Editing a nanobody against a Spirochaeta lutea solute-binding protein

The starting design was a 118-residue nanobody that sat against strands and loops of a family 3/N-terminal domain-containing solute-binding protein from Spirochaeta lutea, using both its CDR loops and its framework. All structures and binding effects here came from computation, not measurement.

Target: MMAGSLIMSACSDSETRALDLPVEELIVTRGRFGVIQPHYARIHEEADSSSRVVDLVRRGGVVELIEAAPFETLERGSVDYWYSVAYSIVLPNGSPQSREGWIFGQDLVLFTTRARAQNASAQLGDGVYGHE

Starting binder: QVQLVESGGGLVQPGGSLRLSCAASGFKFIIEFSNWYRQVPGQGLEWVTSILYDDSKNYADSVKGRFTVSRDNPKSTVSLQMNSLKPEDTGVYYCMAIFEDEGLGNHWGQGTQVTVSS

Computed backbone of the complex, before any changes:
């Protein structure tokens, strides 16, 4: 591969990111926004289904992906990653508060931009096709 | 607009009990999810407990075994039974609920003070 010889000199430093070695990490870096697909998605304290559920986000909710757990997990019959996400709540005093938590990837469809995620969210309100 | 009304807070001695209530005003609503949070001045909100649509319940480690959350959908009410209270449980307790109707969004009560002091 042409990038291989150049990568042999740069590969030892950061080439794994450029070589696309972990497909799962590329999904995370390219999909910065997720849209909740089921009626509710559970927000967990840790990247583990046995960890406490600290919140729910409704179908169509838009979350920003912060990171992915470095391992795949089998949950509810699906193999996927846990993602750390940011989402907002509004406190009783009217102040918005950003919160973070872990959500299992099965509950998300990922998008590269907020605008695409927002469009997909709007289409979930119209029917079952939420990523258009 | 739906309002949540919290009640049951107050001053109690260590080892005592309180029962907090969080009820939707107006029409009867199906509560699909509810959280209790608490806040000590100078700190962020602390999650205390969740009750989910399937009646699954989760508790913060600091309250597990002492607190019990319950839901009464005919009354559109979530309750928090707090036993064996400690000074560390002092704070303003907020109820948040999500209703079955997709147009209602998340709703918050105004908070109720719980003070555990000898």
């Amino acid at each position: 591969m042409m990038a291989g010889s150049l990568i042999m000199s740069a590969c030892s430093d950061s080439e794994t990111r450029a070589l696309d070695l972990p497909v799962e990490e590329l999904i995370v870096t390219r999909g910065r926004f997720g849209v909740i697909q089921p009626h509710y998605a559970r927000i967990h304290e840790e990247a583990d289904s046995s960890s406490r559920v600290v919140d729910l986000v409704r179908r169509g909710g838009v979350v920003e992906l912060i990171e992915a757990a470095p391992f795949e997990t089998l949950e509810r019959g699906s193999v996927d990653y846990w993602y750390s996400v940011a989402y907002s709540i509004v406190l009783p005093n009217g102040s918005p508060q950003s919160r973070e938590g872990w959500i299992f990837g099965q509950d998300l469809v990922l998008f590269t931009t907020r605008a695409r995620a927002q469009n997909a969210s709007a289409q979930l309100g119209d029917g079952v096709y939420g990523h258009e | 607009q739906v309002q949540l009304v919290e009640s049951g807070g107050g001053l109690v001695q260590p080892g005592g009990s309180l029962r907090l209530s969080c009820a939707a005003s107006g029409f009867k609503f199906i509560i699909e999810f509810s959280n209790w949070y608490r806040q000590v001045p100078g700190q962020g909100l602390e999650w205390v407990t969740s009750i989910l649509y399937d009646d699954s319940k989760n508790y913060a480690d600091s309250v597990k075994g002492r607190f019990t959350v319950s839901r009464d959908n005919p009354k559109s009410t979530v309750s928090l039974q707090m036993n064996s209270l400690k000074p560390e449980d002092t704070g303003v307790y907020y109820c948040m609920a999500i209703f079955e109707d997709e147009g209602l969004g998340n709703h918050w009560g105004q908070g109720t003070q719980v003070t555990v002091s000898s």

Numbering runs sequentially along each chain, with no antibody scheme. The binder's Phe33, Asn35 and Trp47 lay along target residues 52 to 56, and its Asp61 formed a salt bridge with target Arg52. Framework residues Leu45, Tyr94 and Trp108 covered a hydrophobic patch of target Ile89, Leu91 and Pro92.

In step 1, introducing p.Tyr59Phe and p.Ile98Glu into the binder increased its predicted affinity. In CDR3, Ile98 had simply rested against target Arg58, whereas Glu98 kept that contact and added a salt bridge. Phe59, in CDR2, made no lasting contact, so the charge pairing was the likelier cause. Both edits entered the working design.

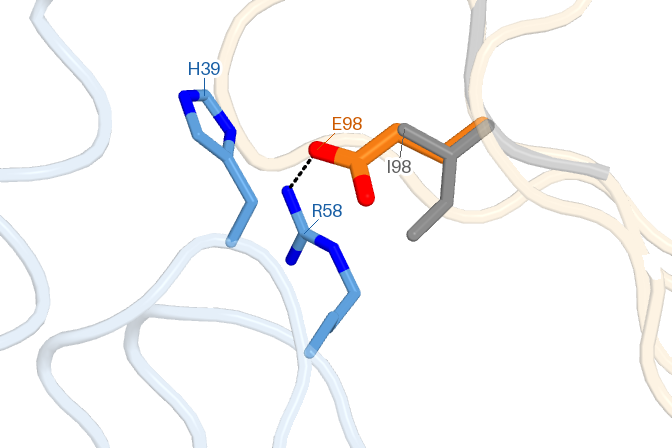
Close-up of p.Ile98Glu with target His39 and Arg58, showing the old side chain in gray, the new in orange and target residues in blue. Dashes in these pictures mark polar contacts in a single prediction; the text follows the consensus of the predictions, so the two can differ.

In step 2, the predicted affinity conferred by p.Asn58Tyr and p.Asn106Thr exceeded that of the working design. CDR2's Asn58 had hydrogen-bonded to target Arg42 and touched Leu56. The larger tyrosine lay against target Tyr40, Arg42 and Leu56 and hydrogen-bonded to Tyr40, perhaps outweighing the bond to target Arg58 that Thr106 gave up. Both edits were kept.

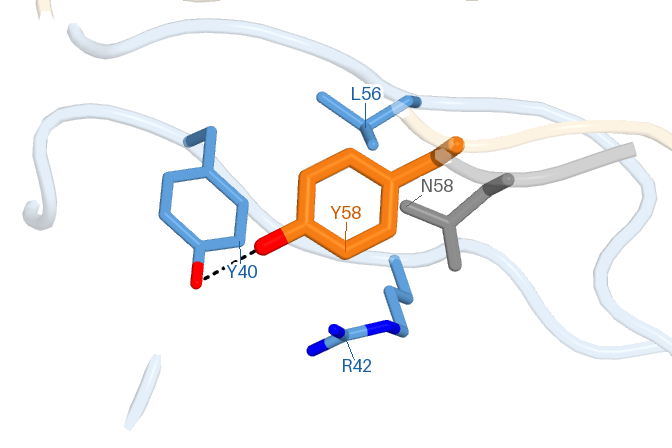
p.Asn58Tyr with target Tyr40, Arg42 and Leu56.

My read on step 3, p.Glu32Leu, p.Glu102Gly and p.Gly103Ser, was a large predicted loss in affinity. CDR1's residue 32 traded a salt bridge with target Arg58 for contact with Tyr40, and the binder shifted. Residues 102 and 103 had little contact before or after, leaving the cause unclear.

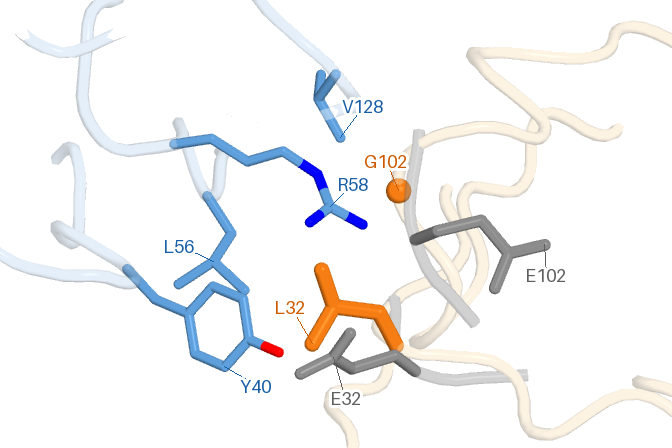
p.Glu32Leu and p.Glu102Gly with target Tyr40, Leu56, Arg58 and Val128.

Step 4, p.Leu52Arg with p.Tyr58Phe, sent predicted affinity down. The binder's residue 52 left target Tyr40 to hydrogen-bond with His39. Lacking a hydroxyl, Phe58 lost the bond to target Tyr40, and it also left Arg42. The pose moved, and either edit could have been responsible.

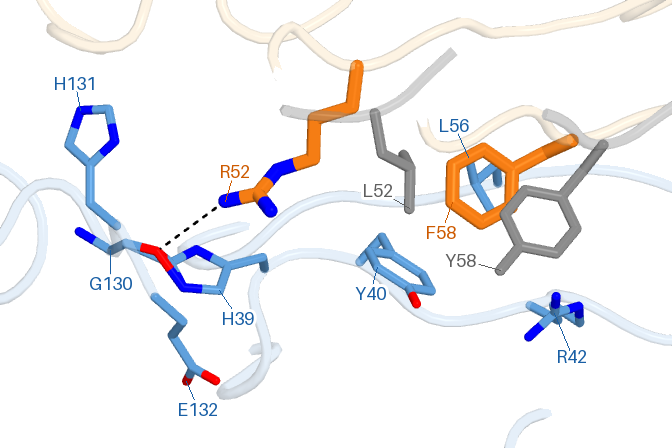
p.Tyr58Phe and p.Leu52Arg with target residues including His39, Tyr40, Arg42 and Leu56.

Carrying p.Ser34Val, p.Phe59Tyr and p.Gly103Ser in step 5, the binder was predicted to be much weaker than the working design. None of these positions held the target before or after, so their contacts offered no explanation. The binder nevertheless shifted, and its Asn35 lost a hydrogen bond to the backbone of target Leu56.

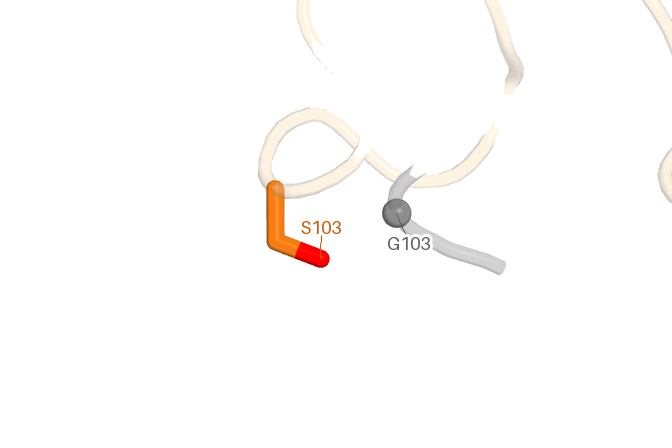
p.Gly103Ser, with no target residue near enough to draw.

When step 6 introduced p.Glu32Leu, p.Phe59Tyr and p.Gly103Ser, predicted binding improved. Leu32 gave up the salt bridge to target Arg58 and settled against the rings of His39 and Tyr40, suitable partners for a nonpolar side chain. Tyr59 only grazed target Arg52, and Ser103 stayed free. All three were carried forward. Each had appeared in a losing combination, which cast suspicion on p.Glu102Gly in step 3 and p.Ser34Val in step 5 without isolating either.

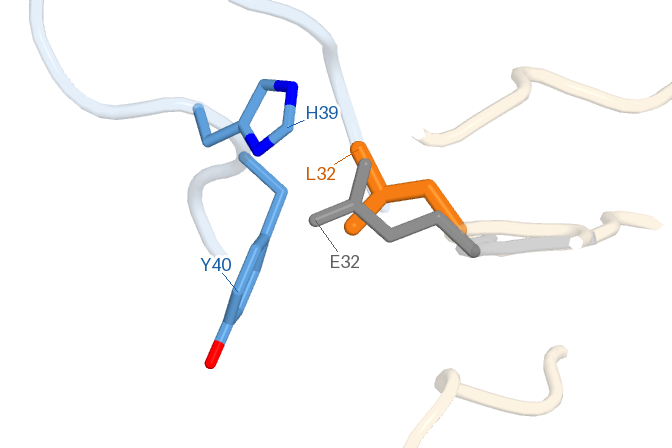
p.Glu32Leu with target His39 and Tyr40.

In step 7, introducing p.Leu32Asp and p.Leu52Val left predicted affinity about unchanged. Asp32 swapped contact with target His39 and Tyr40 for a salt bridge to Arg58, while the shorter Val52 retained target Tyr40 but lost Leu56. Position 32 apparently had two workable options. The working design stayed as it was.

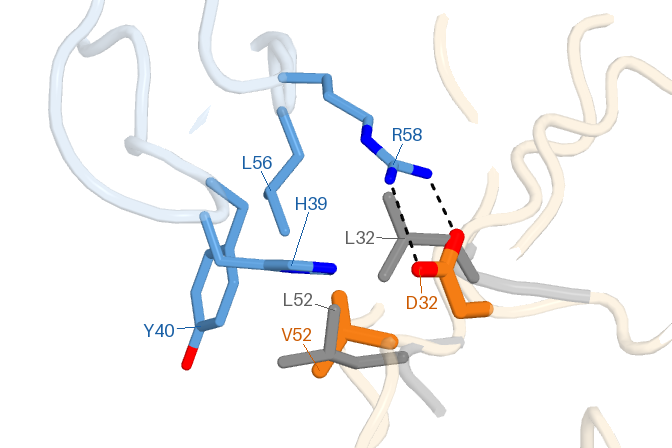
p.Leu52Val and p.Leu32Asp with target His39, Tyr40, Leu56 and Arg58.

In step 8, the modelled affinity conferred by p.Leu32Tyr and p.Tyr58Asn trailed far behind the working design's. Tyr32 merely brushed target His39 and Arg58, perhaps too bulky to sit where leucine had. The binder's Tyr58 had by then been hydrogen-bonding to target Arg42 and lying against it and Val53, whereas asparagine reached only Leu56.

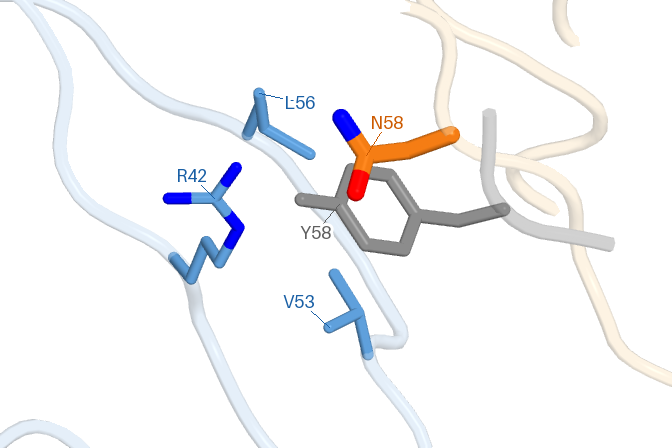
p.Tyr58Asn with target Arg42, Val53 and Leu56.

For step 9, p.Tyr59Phe and p.Leu104Trp, the predictions read as a large loss in affinity. Phe59 dropped a faint contact with target Arg52, and neither leucine nor tryptophan at 104 engaged the target steadily. The binder's Glu102 lost a salt bridge with target Arg59, but the edited residues' own contacts did not account for so large a fall.

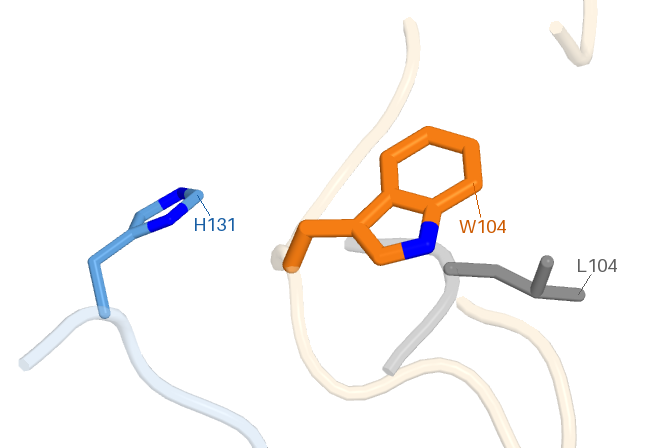
p.Leu104Trp with target His131.

Step 10, p.Ile51Arg with p.Tyr53Pro, pushed computed affinity sharply down. CDR2's Ile51 had grazed target Leu56 and its Tyr53 had leaned on Tyr40, and neither replacement held a contact. The binder moved, and its Leu32 and Phe33 also left target Tyr40. Proline's rigidity or the new charge may have distorted the loop.

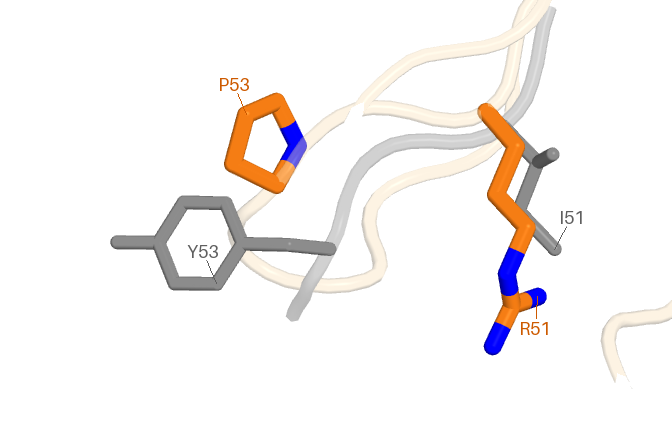
p.Tyr53Pro and p.Ile51Arg, with no target residue in drawing range.

With p.Tyr58Asn and p.Ser103Pro in step 11, the binder was expected to be far weaker than the working design. Asn58 left target Arg42 for Arg52 and the Val53 backbone as the pose shifted. Pro103, like serine, made no stable contact, though it may have constrained CDR3. This second loss with asparagine supported tyrosine at 58.

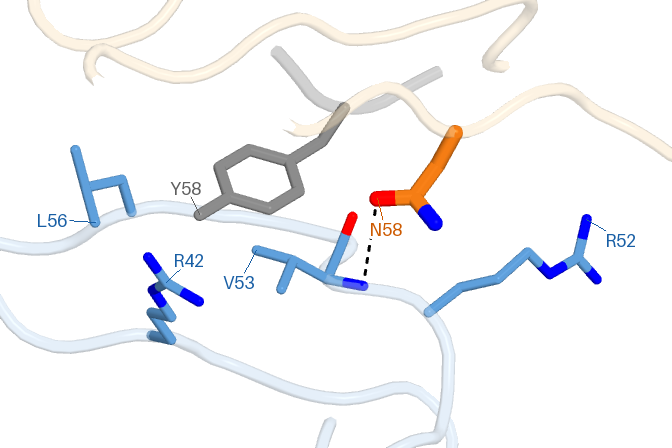
p.Tyr58Asn with target Arg42, Arg52, Val53 and Leu56.

Once step 12 introduced p.Leu32Tyr, p.Glu100Asp and p.Glu102Asp, predicted binding weakened greatly. Tyr32 hydrogen-bonded to target His39 but left Tyr40, and the pose changed. Glu102 had hydrogen-bonded to target His39 and paired with Arg59, while Asp102, one carbon shorter, lay against Tyr129 instead, so reach may have mattered. Residue 100 was marginal in both forms.

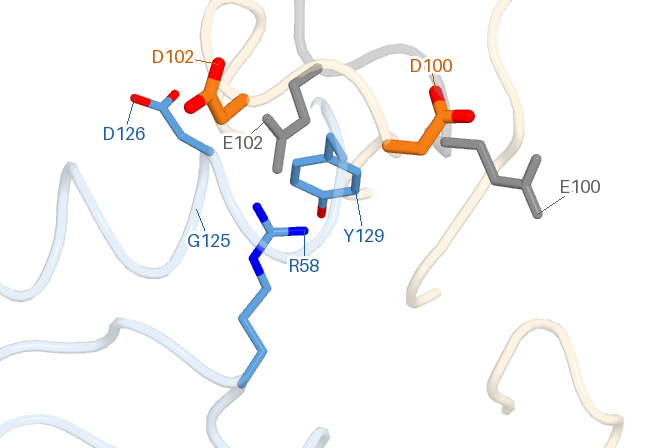
p.Glu102Asp and p.Glu100Asp with target Arg58, Gly125, Asp126 and Tyr129.

In step 13, introducing p.Phe33Met and p.Tyr59Asp cut predicted affinity severely, and no reliable complex emerged. Phe33 had contacted target Tyr40, Leu56, Val57 and Arg58, a space that flexible methionine might fill poorly. Tyr59 had been peripheral, but the aspartate could not be ruled out.

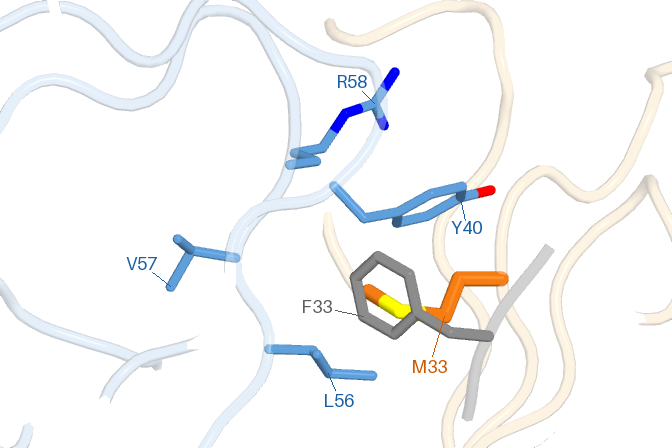
p.Phe33Met with target Tyr40, Leu56, Val57 and Arg58.

In step 14, the expected affinity conferred by p.Leu52Tyr and p.Glu102Thr fell far short of the working design's. The binder could not be placed with confidence, so only the old contacts were informative. Tyrosine may have crowded Leu52's spot against target Tyr40 and Leu56, and neutral threonine could not replace the salt bridge to target Arg59.

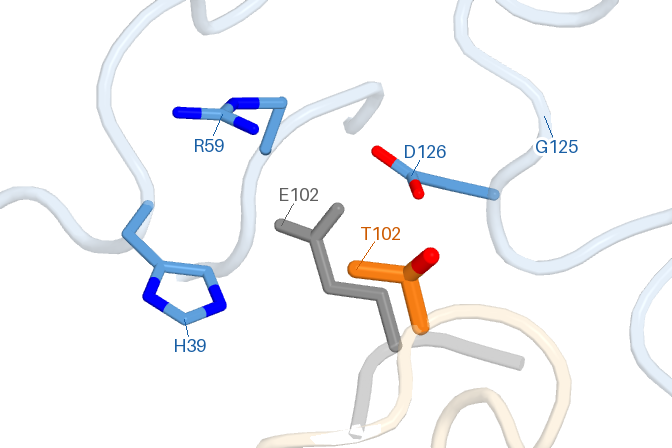
p.Glu102Thr, overlaid on the earlier pose, with target His39, Arg59, Gly125 and Asp126.

I read step 15, p.Tyr53Phe, p.Glu98Val and p.Leu104Met, as a large predicted loss, again without a trustworthy pose. Phenylalanine preserved the ring that had met target Tyr40, and Leu104 had made no steady contact. Removing the charge that paired with target Arg58 was therefore my main suspect.

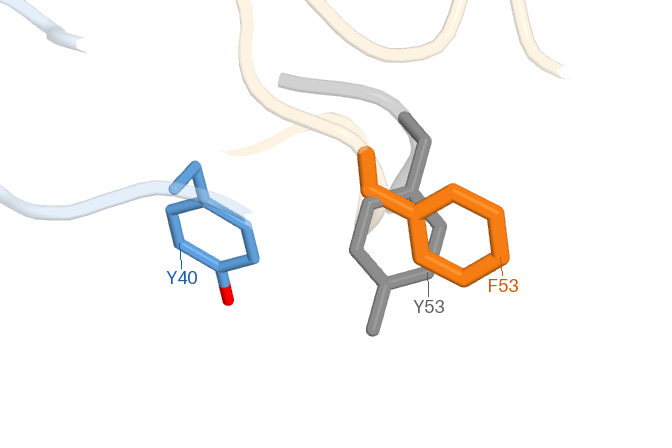
p.Tyr53Phe, overlaid on the earlier pose, with target Tyr40.

Step 16, p.Glu98Leu with p.Thr106Ile, took modelled affinity a long way down. Leu98 touched target Leu56 and Arg58 but could form no salt bridge, and residue 106 lost its slight contact with that arginine. The binder shifted, with its Phe33 leaving target Tyr40 and Val57. This agreed with steps 1 and 15 in suggesting that the charge mattered.

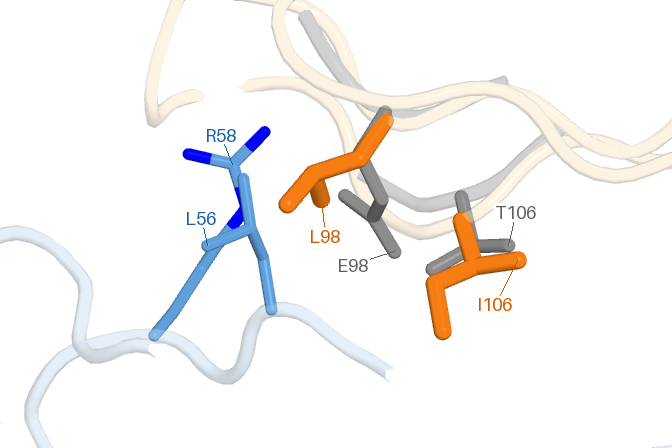
p.Glu98Leu and p.Thr106Ile with target Leu56 and Arg58.

The best design overall came from step 6, with a confidently modelled interface and far better predicted binding than the start. It carried p.Glu32Leu, p.Asn58Tyr, p.Ile98Glu, p.Gly103Ser and p.Asn106Thr, with position 59 back to tyrosine.

Final binder: QVQLVESGGGLVQPGGSLRLSCAASGFKFIILFSNWYRQVPGQGLEWVTSILYDDSKYYADSVKGRFTVSRDNPKSTVSLQMNSLKPEDTGVYYCMAEFEDESLGTHWGQGTQVTVSS

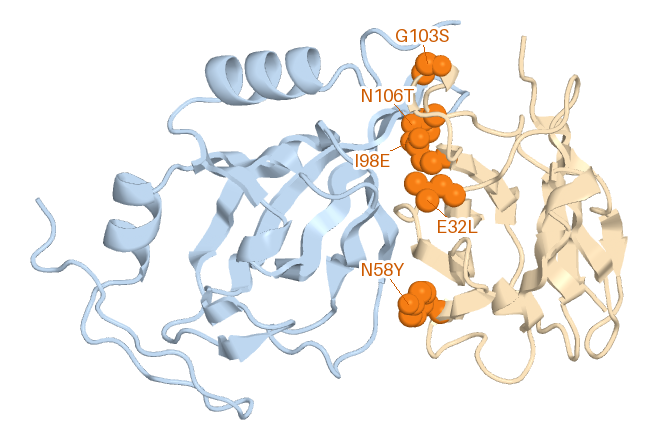
The final complex, with the target pale blue, the binder pale orange and side chains differing from the start as orange spheres.

The predictions favored glutamates at binder positions 98 and 102, facing target Arg58 and Arg59, and tyrosine at 58, offering a ring and a hydroxyl to target Arg42. Around target Tyr40 and Leu56 they favored a nonpolar cluster of Leu32, Phe33, Leu52 and Tyr53, although Asp32 with Val52 did about as well. The unedited Asn35 and Tyr37 hydrogen-bonded to target Asp55, Trp47 and Asp61 held target residues 52 to 55, and Leu45, Tyr94 and Trp108 covered the hydrophobic patch.

They disfavored uncharged residues at binder position 98, shorter ones at 102, tyrosine at 32, arginine or tyrosine at 52, asparagine or phenylalanine at 58, and proline at 53 or 103. Every step combined several edits, so each of these preferences remained an inference.